# Fitting a minibinder to a RimI-like acetylase

This site asks a binder to handle several kinds of chemistry at once. A nonpolar patch of tryptophan and proline lies near a loop where positive and negative side chains sit together, so a charge that suits one residue can repel its neighbour. Nearby strands offer backbone hydrogen bonds, which demand precise geometry.

The target is a ribosomal protein S18 acetylase RimI-like enzyme from Cytophagales. All structures and binding effects described here are predicted by computation, and none is measured.

Target sequence: MNWRIVPYRTEHTESLRLVYQQARQVAFPWIDPVSFRLTDFDAVTREETVLVAVEQATPVGFIAWWPPDNFIHSLFVSPAYIGRGIGKVLLRTCLADIGRPVTLKCKAANQRALQFYYSQGWQFVEQAESPQGAYVLLTYGG

Starting binder: MKPVSELTEEEKEEVGRRVLRLFARVRATRDEGERARLQAEFERWKEYYDEVLRERASLYYAF

The predicted pose of the binder on its target:
């Protein structure tokens, strides 16, 4: 493996803005891609705990969570790096630090992601509607 | 406290930092009475910051 998990630093910001935009474009193809702004990354990581997957100093993925709620706000990997286990390691590294029970929201239409989370021991809590479509609330350790 | 709609981005960051500080203090405090008082303060500030999080809620989806 040529990648490792490190704490987020400001030198990662520009690369991760692109990762977040591109990963959402691929993961959420039913959403108009113009809605995925580069600055969304800044909003979802402000005041949060962020871990970054880097390959040769280049950011290729990240996970962000809000510790007071044990809630994972974001988990994304660059589309060029999907299928290398990076998302699994990011998630496991977060789970070693975050409190229990942990929750996250996954778009209901993203069946590949739901199967991934179920394979990692996450459990269905509920499906709900939102202005951005249906989502599934998942929990771990609870 | 001001309505969240009147906060600058810097002020929103300051509220978030306060929530994290209170979160850490609650967990570090062993005296049950003192911890209960800190928990109540944490909950008030967290409720205030939850309005900031709701403004960003459309972004909070994992892969």
């Amino acid at each position: 493996m040529n990648w490792r998990i490190v704490p987020y630093r400001t030198e990662h910001t520009e690369s991760l803005r692109l990762v977040y935009q591109q990963a959402r474009q691929v993961a959420f193809p039913w959403i108009d891609p113009v809605s995925f702004r580069l600055t969304d990354f800044d909003a979802v990581t402000r005041e949060e705990t962020v871990l970054v997957a880097v390959e040769q100093a280049t950011p290729v993925g990240f996970i962000a969570w809000w510790p007071p709620d044990n809630f994972i706000h974001s988990l994304f990997v660059s589309p060029a790096y999907i299928g290398r286990g990076i998302g699994k390691v990011l998630l496991r590294t977060c789970l070693a630090d975050i409190g229990r029970p942990v929750t996250l929201k996954c778009k209901a239409a993203n069946q590949r992601a739901l199967q991934f989370y179920y394979s990692q021991g996450w459990q269905f809590v509920e499906q709900a509607e939102s202005p951005q479509g249906a989502y599934v609330l998942l929990t771990y350790g609870g | 406290m001001k309505p969240v709609s009147e906060l600058t981005e810097e002020e929103k960051e300051e509220v978030g930092r306060r929530v994290l500080r209170l979160f850490a203090r609650v967990r570090a405090t062993r005296d049950e009475g003192e911890r209960a008082r800190l928990q109540a303060e944490f909950e008030r500030w967290k409720e205030y910051y939850d309005e900031v999080l709701r403004e960003r809620a459309s972004l909070y989806y994992a892969f």

The binder has 63 residues, forming two helices and a short C-terminal tail. Its helices cover the target's Trp66, Pro67 and Pro68 and face the charged loop at Arg46 and Glu47, while its tail pairs with the target's strands. Each trial makes one change to the baseline, the best design so far, which at first is the starting binder.

## 1. Arg56→Leu

Arg56→Leu scores far below the baseline. Arg56, in the binder's second helix, lies close to the target's Arg46. Leucine removes that meeting of like charges, yet the variant has no reliable predicted pose. The contacts do not explain why.

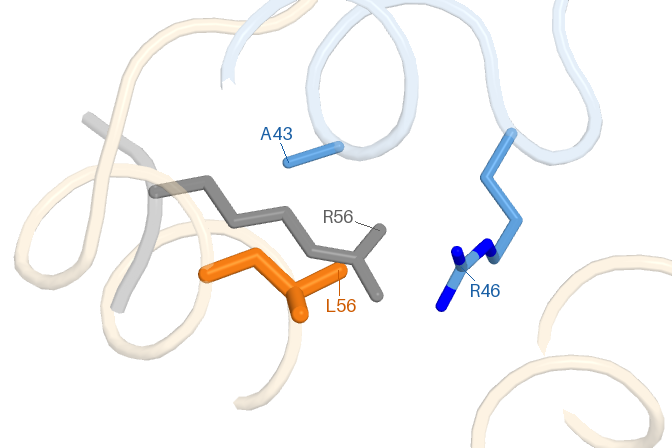
Arg56→Leu overlaid on the baseline pose, with the old side chain gray, the new one orange, and target Ala43 and Arg46 blue. Each close-up shows one of several predicted models, with close polar atoms joined by dashes; the discussion ignores those that don't recur across predictions.

## 2. Tyr60→Trp

With Tyr60→Trp, the design scores far below the baseline. This tail tyrosine rests against the target's Val44 and His73. Tryptophan keeps the aromatic character but yields no dependable placement, perhaps because its larger ring fits the space poorly.

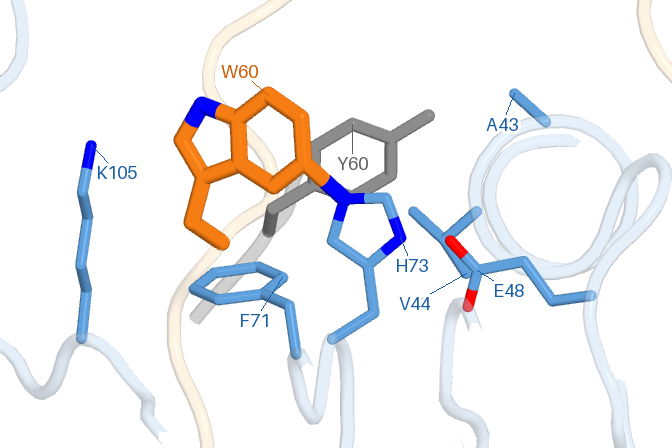
Tyr60→Trp among target Val44, Phe71 and His73.

## 3. Glu13→Asn

Glu13→Asn, in the first helix, scores well below the baseline. The glutamate forms a salt bridge with the target's Arg46 but also sits near the negative Glu47. Neutral asparagine gives up both attraction and repulsion. The complex is too uncertain to show a cause, though asparagine's low helix propensity may contribute.

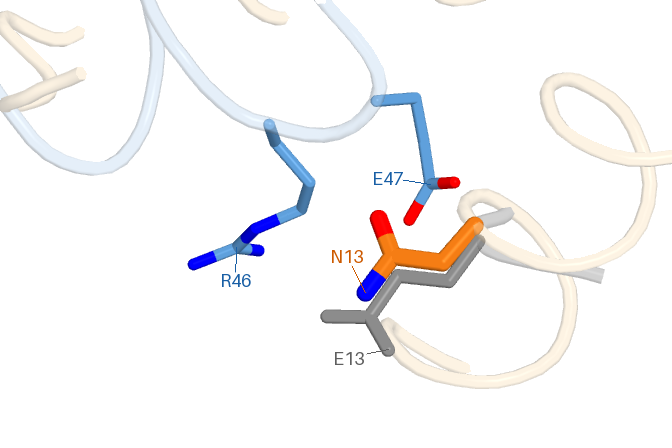
Glu13→Asn overlaid on the baseline pose beside target Arg46 and Glu47.

## 4. Tyr60→Leu

The Tyr60→Leu variant scores far below the baseline. Leucine is hydrophobic but lacks the flat ring that meets the target's Val44 and His73. No trustworthy pose emerges, suggesting that nonpolar character alone is not enough.

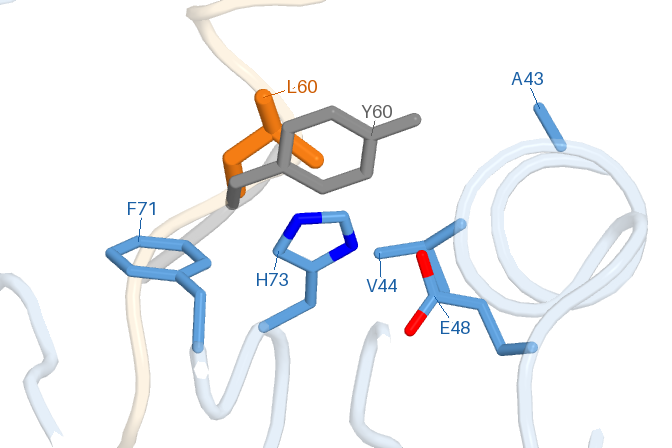
Tyr60→Leu with target Val44, Phe71 and His73.

## 5. Tyr60→His

Tyr60→His also scores far below the baseline. Histidine offers a flat ring, but a smaller and more polar one, which may cover the target's Val44 less well. The binder's position is uncertain, so this remains an inference.

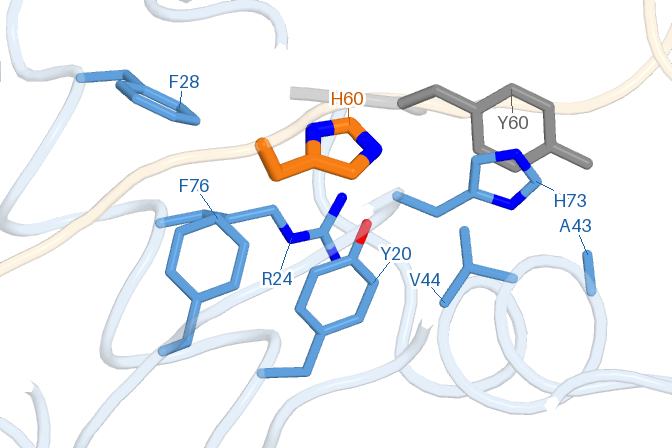
Tyr60→His overlaid on the baseline pose, with target Val44, His73 and Phe76.

## 6. Ala62→Gln

Ala62→Gln scores below the baseline by a wide margin. The tail alanine touches the target's Leu104 and makes a backbone hydrogen bond with Lys105. With glutamine the binder cannot be placed reliably; a long polar side chain may crowd this close pairing.

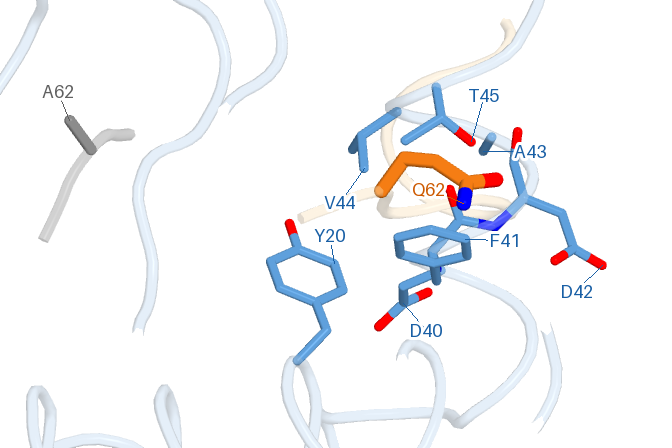
Ala62→Gln overlaid on the baseline pose, with target Tyr20, Asp40 and Val44.

## 7. Arg56→Met

The design carrying Arg56→Met scores far below the baseline. Methionine is more like arginine in length and flexibility than leucine is, but it too leaves the pose unresolved. Arginine apparently offers something that outweighs its proximity to the target's Arg46.

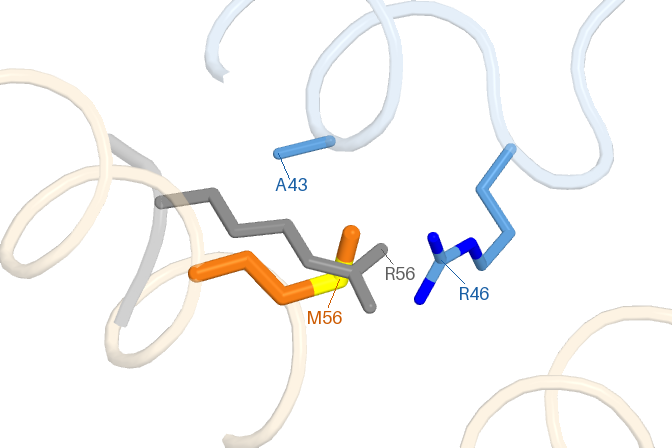
Arg56→Met overlaid on the baseline pose near target Ala43 and Arg46.

## 8. Tyr60→Val

Tyr60→Val scores far below the baseline. Short, branched valine probably cannot span the target's Val44 and His73 as tyrosine does, although there is no dependable complex to confirm this.

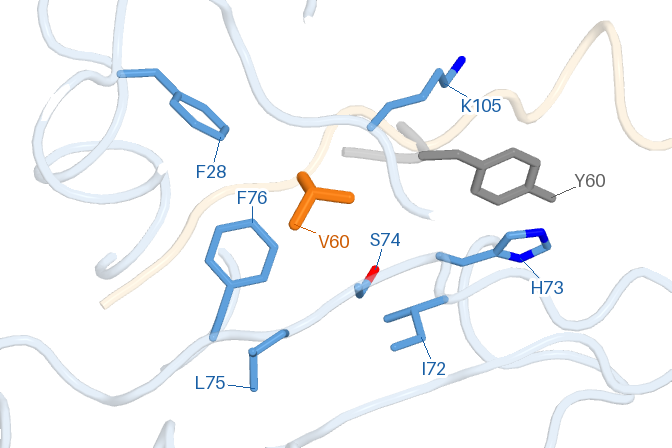
Tyr60→Val overlaid on the baseline pose, with target His73, Leu75 and Phe76.

## 9. Leu20→Lys

Leu20→Lys scores above the baseline. In the first helix, leucine lies against the target's Trp66 and Pro68. Lysine gives up Pro68 but keeps Trp66 and reaches Glu47, adding packing, a salt bridge and a hydrogen bond to its backbone. The binder's Arg17 also gains packing against Glu47.

Lysine plausibly suits this boundary because its hydrocarbon stem can cover the tryptophan while its charged tip meets the acidic residue. Lys20 is carried forward.

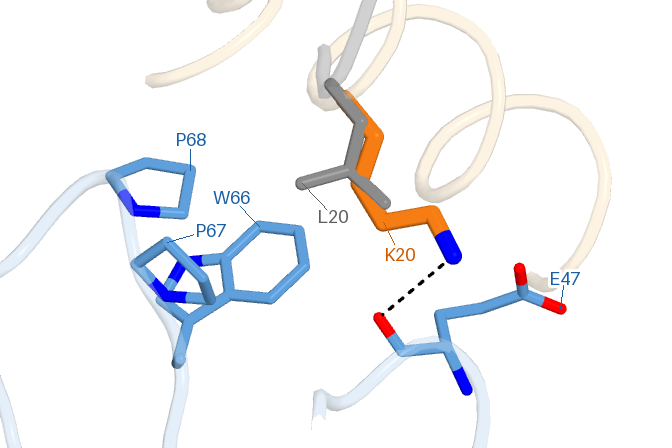
Leu20→Lys beside target Glu47, Trp66 and Pro68.

## 10. Leu59→Met

Leu59→Met scores far below the new baseline. At the end of the second helix, both residues touch the target's Asp40 and Val44 and hydrogen-bond through their backbone to Tyr20. The losses lie elsewhere: binder Lys20 loses its salt bridge to Glu47, and binder Ser58 its contact with Gln132. Methionine may subtly alter how the binder sits, but its own contacts do not explain the drop.

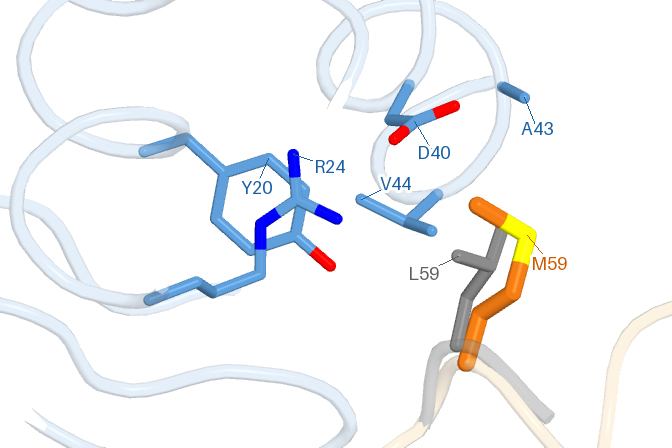
Leu59→Met with target Tyr20, Asp40 and Val44.

## 11. Phe23→Met

With Phe23→Met, the binder scores far below the baseline. This first-helix ring covers the target's Pro67 and Pro68, and aromatic faces generally pack well on proline. Flexible methionine has no such face, which may be why no clear pose results.

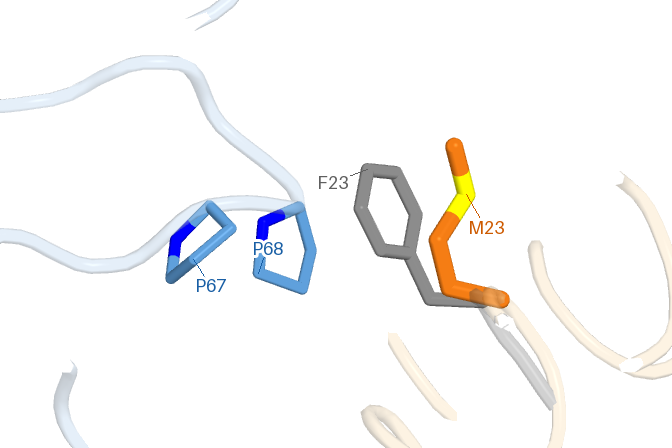
Phe23→Met overlaid on the baseline pose at target Pro67 and Pro68.

## 12. Phe42→Ala

Phe42→Ala scores a long way below the baseline. From the second helix, phenylalanine reaches the target's Pro68. Alanine leaves the placement uncertain, and removing the ring probably costs that contact and perhaps some packing within the binder.

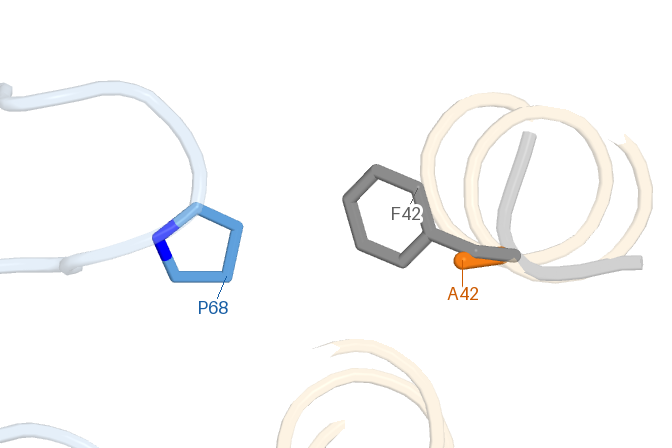
Phe42→Ala overlaid on the baseline pose at target Pro68.

## 13. Tyr60→Phe

Tyr60→Phe scores far below the baseline. Only a hydroxyl is removed, yet the pose shifts: the ring leaves the target's Val44, Phe71 and His73 for Leu75, Leu104, Cys106 and Tyr117. Binder Arg54 and Ser58 gain hydrogen bonds to the target's strands, but binder Glu9 and Arg17 lose their salt bridges. The hydroxyl may help keep the ring in its original site.

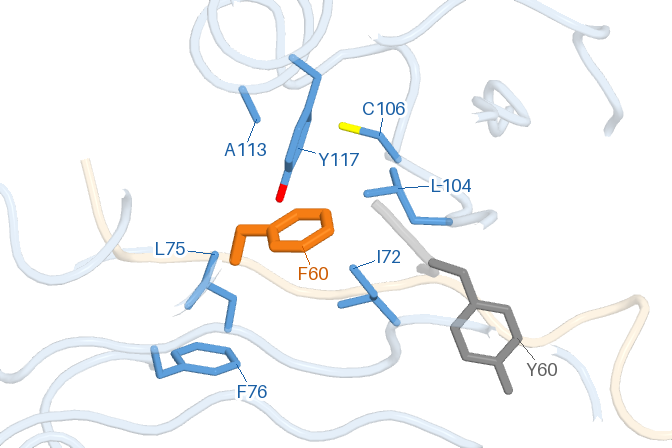
Tyr60→Phe, with the old binder overlaid on the new pose, near target Leu75, Leu104 and Tyr117.

## 14. Phe63→Gly

Phe63→Gly scores above the baseline. The terminal phenylalanine contacts the target's Ala27, Phe76 and Ala113, and its backbone hydrogen-bonds to Leu75 and Tyr117. Glycine trades all of these for a backbone pairing with Lys107. Binder Ala62 takes over the bond to Tyr117 and gains contact with Ser74, while binder Arg17 loses its packing on Glu47.

A flexible end may let the tail follow the target's strand further, outweighing the lost ring. Gly63 joins Lys20 in the baseline.

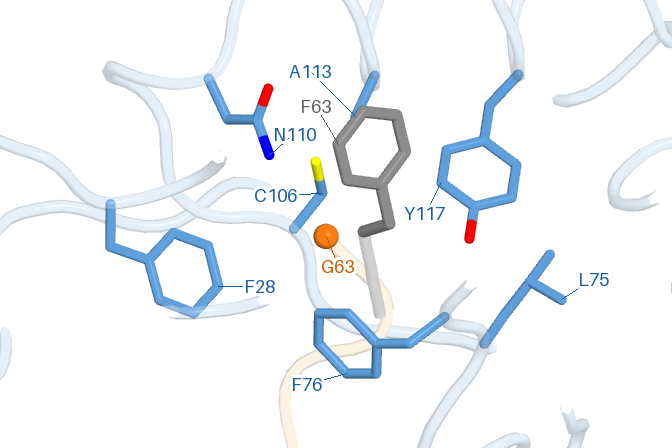
Phe63→Gly among target Leu75, Phe76, Ala113 and Tyr117.

## 15. Asp50→Arg

The Asp50→Arg variant scores far below the baseline. This second-helix aspartate sits near the target's Asp69, so reversing its charge could in principle create an attraction. Instead the binder has no reliable placement, a result the contacts leave unexplained.

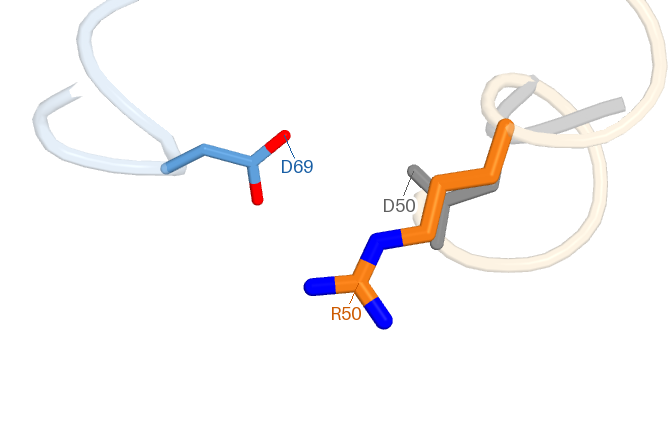
Asp50→Arg overlaid on the baseline pose near target Asp69.

## 16. Tyr61→Asn

Tyr61→Asn scores far below the baseline. This tail tyrosine pairs its backbone with the target's His73 and lies against Lys105, Lys107 and Tyr135. Asparagine could make the same backbone bond, but the pose becomes uncertain, suggesting that the ring helps hold the tail.

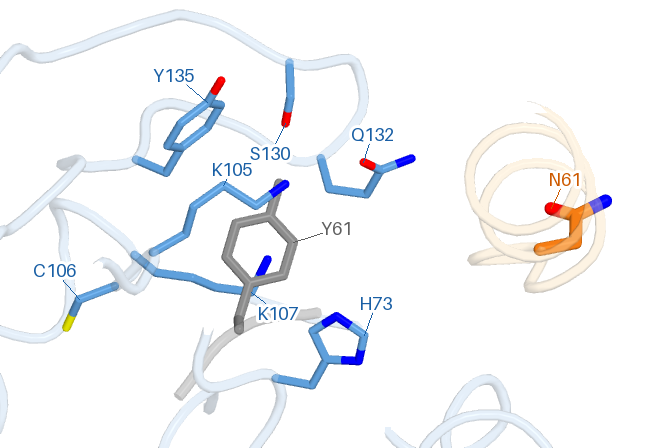
Tyr61→Asn overlaid on the baseline pose, with target His73, Lys105, Lys107 and Tyr135.

## 17. Phe23→Tyr

With Phe23→Tyr, the design scores far below the baseline. The ring now meets the target's Trp66 and Pro68 and leaves Pro67. Binder Phe42 and Lys46 gain contact with Trp66, and Lys20 gains a salt bridge to Glu48, but binder Glu9 and Glu13 both lose theirs to the target's Arg46. Accommodating the hydroxyl may draw the first helix away from that arginine.

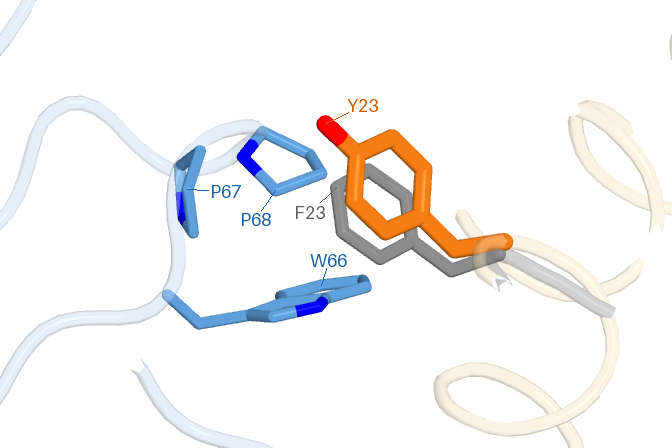
Phe23→Tyr, with the old binder overlaid on the new pose, at target Trp66, Pro67 and Pro68.

## 18. Phe23→Leu

Phe23→Leu likewise scores far below the baseline. Leucine offers the target's Pro67 and Pro68 no aromatic face, and no dependable pose appears. Together with methionine and tyrosine, it points to a preference for a plain phenyl ring.

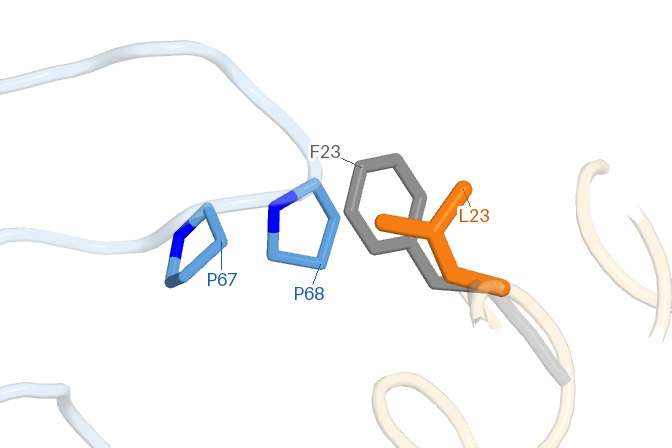
Phe23→Leu overlaid on the baseline pose at target Pro67 and Pro68.

## 19. Glu13→Ser

Glu13→Ser scores above the baseline. Serine gives up the packing and salt bridge with the target's Arg46, and touches Glu47 without repelling it. Binder Arg17 regains its packing on Glu47, and Tyr61 its hydrogen bond to the target's Ser130.

Since neutral asparagine fares badly, charge relief is probably only part of the reason. Serine's smaller size may matter, as may the different baseline. Ser13 is kept.

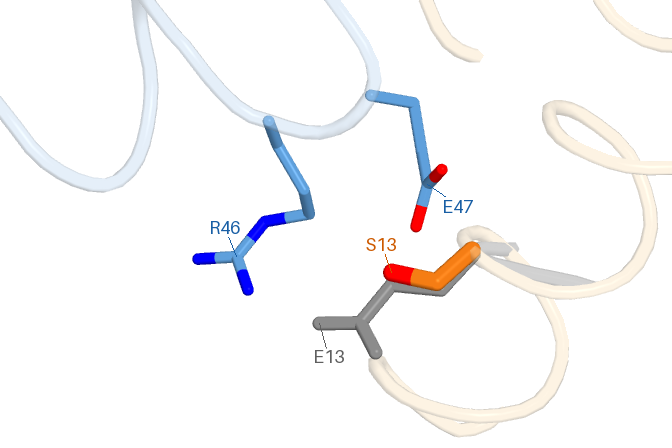
Glu13→Ser beside target Arg46 and Glu47.

## The resulting design

The best design is Glu13→Ser/Leu20→Lys/Phe63→Gly. It scores far above the starting binder, and its interface is predicted with confidence.

Final binder: MKPVSELTEEEKSEVGRRVKRLFARVRATRDEGERARLQAEFERWKEYYDEVLRERASLYYAG

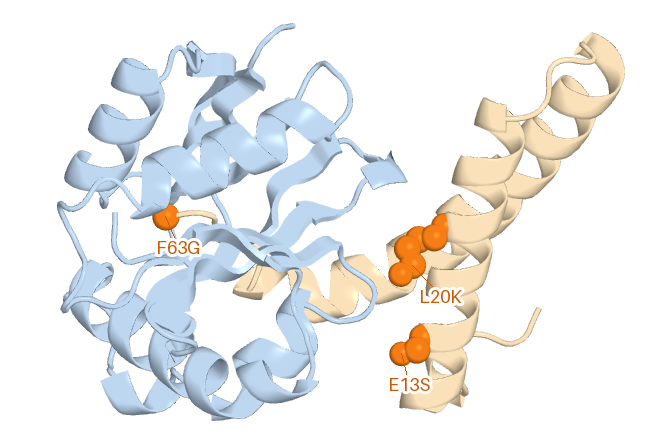
The whole final complex, with the target pale blue, the binder pale orange, and Glu13→Ser/Leu20→Lys/Phe63→Gly as orange spheres.

## What this target wants

Over the target's Trp66, Pro67 and Pro68, the predictions favor nonpolar cover. Binder Phe23 and Phe42 supply rings against the prolines, alongside Val19, Tyr49 and Leu53, which are not varied here.

Around the target's Glu47, they favor positive or small neutral partners: binder Arg17, a Lys20 that also touches Trp66, and Ser13. Binder Glu9 and Lys46 add modelled salt bridges to the target's Arg46 and Asp69, respectively.

At the binder's C-terminal end, they favor Leu59, Tyr60 and Tyr61 for packing, followed by small Ala62 and Gly63, whose backbones pair with the target's Lys105 and Lys107.

The changes predicted to hurt, and so to avoid, are altering the binder's rings at positions 23, 42, 60 or 61, even conservatively, and placing asparagine at 13, methionine at 59 or glutamine at 62. Nearby like charges do not always need removing: binder Asp50 and Arg56 each face one, yet every replacement tried scores far below the baseline.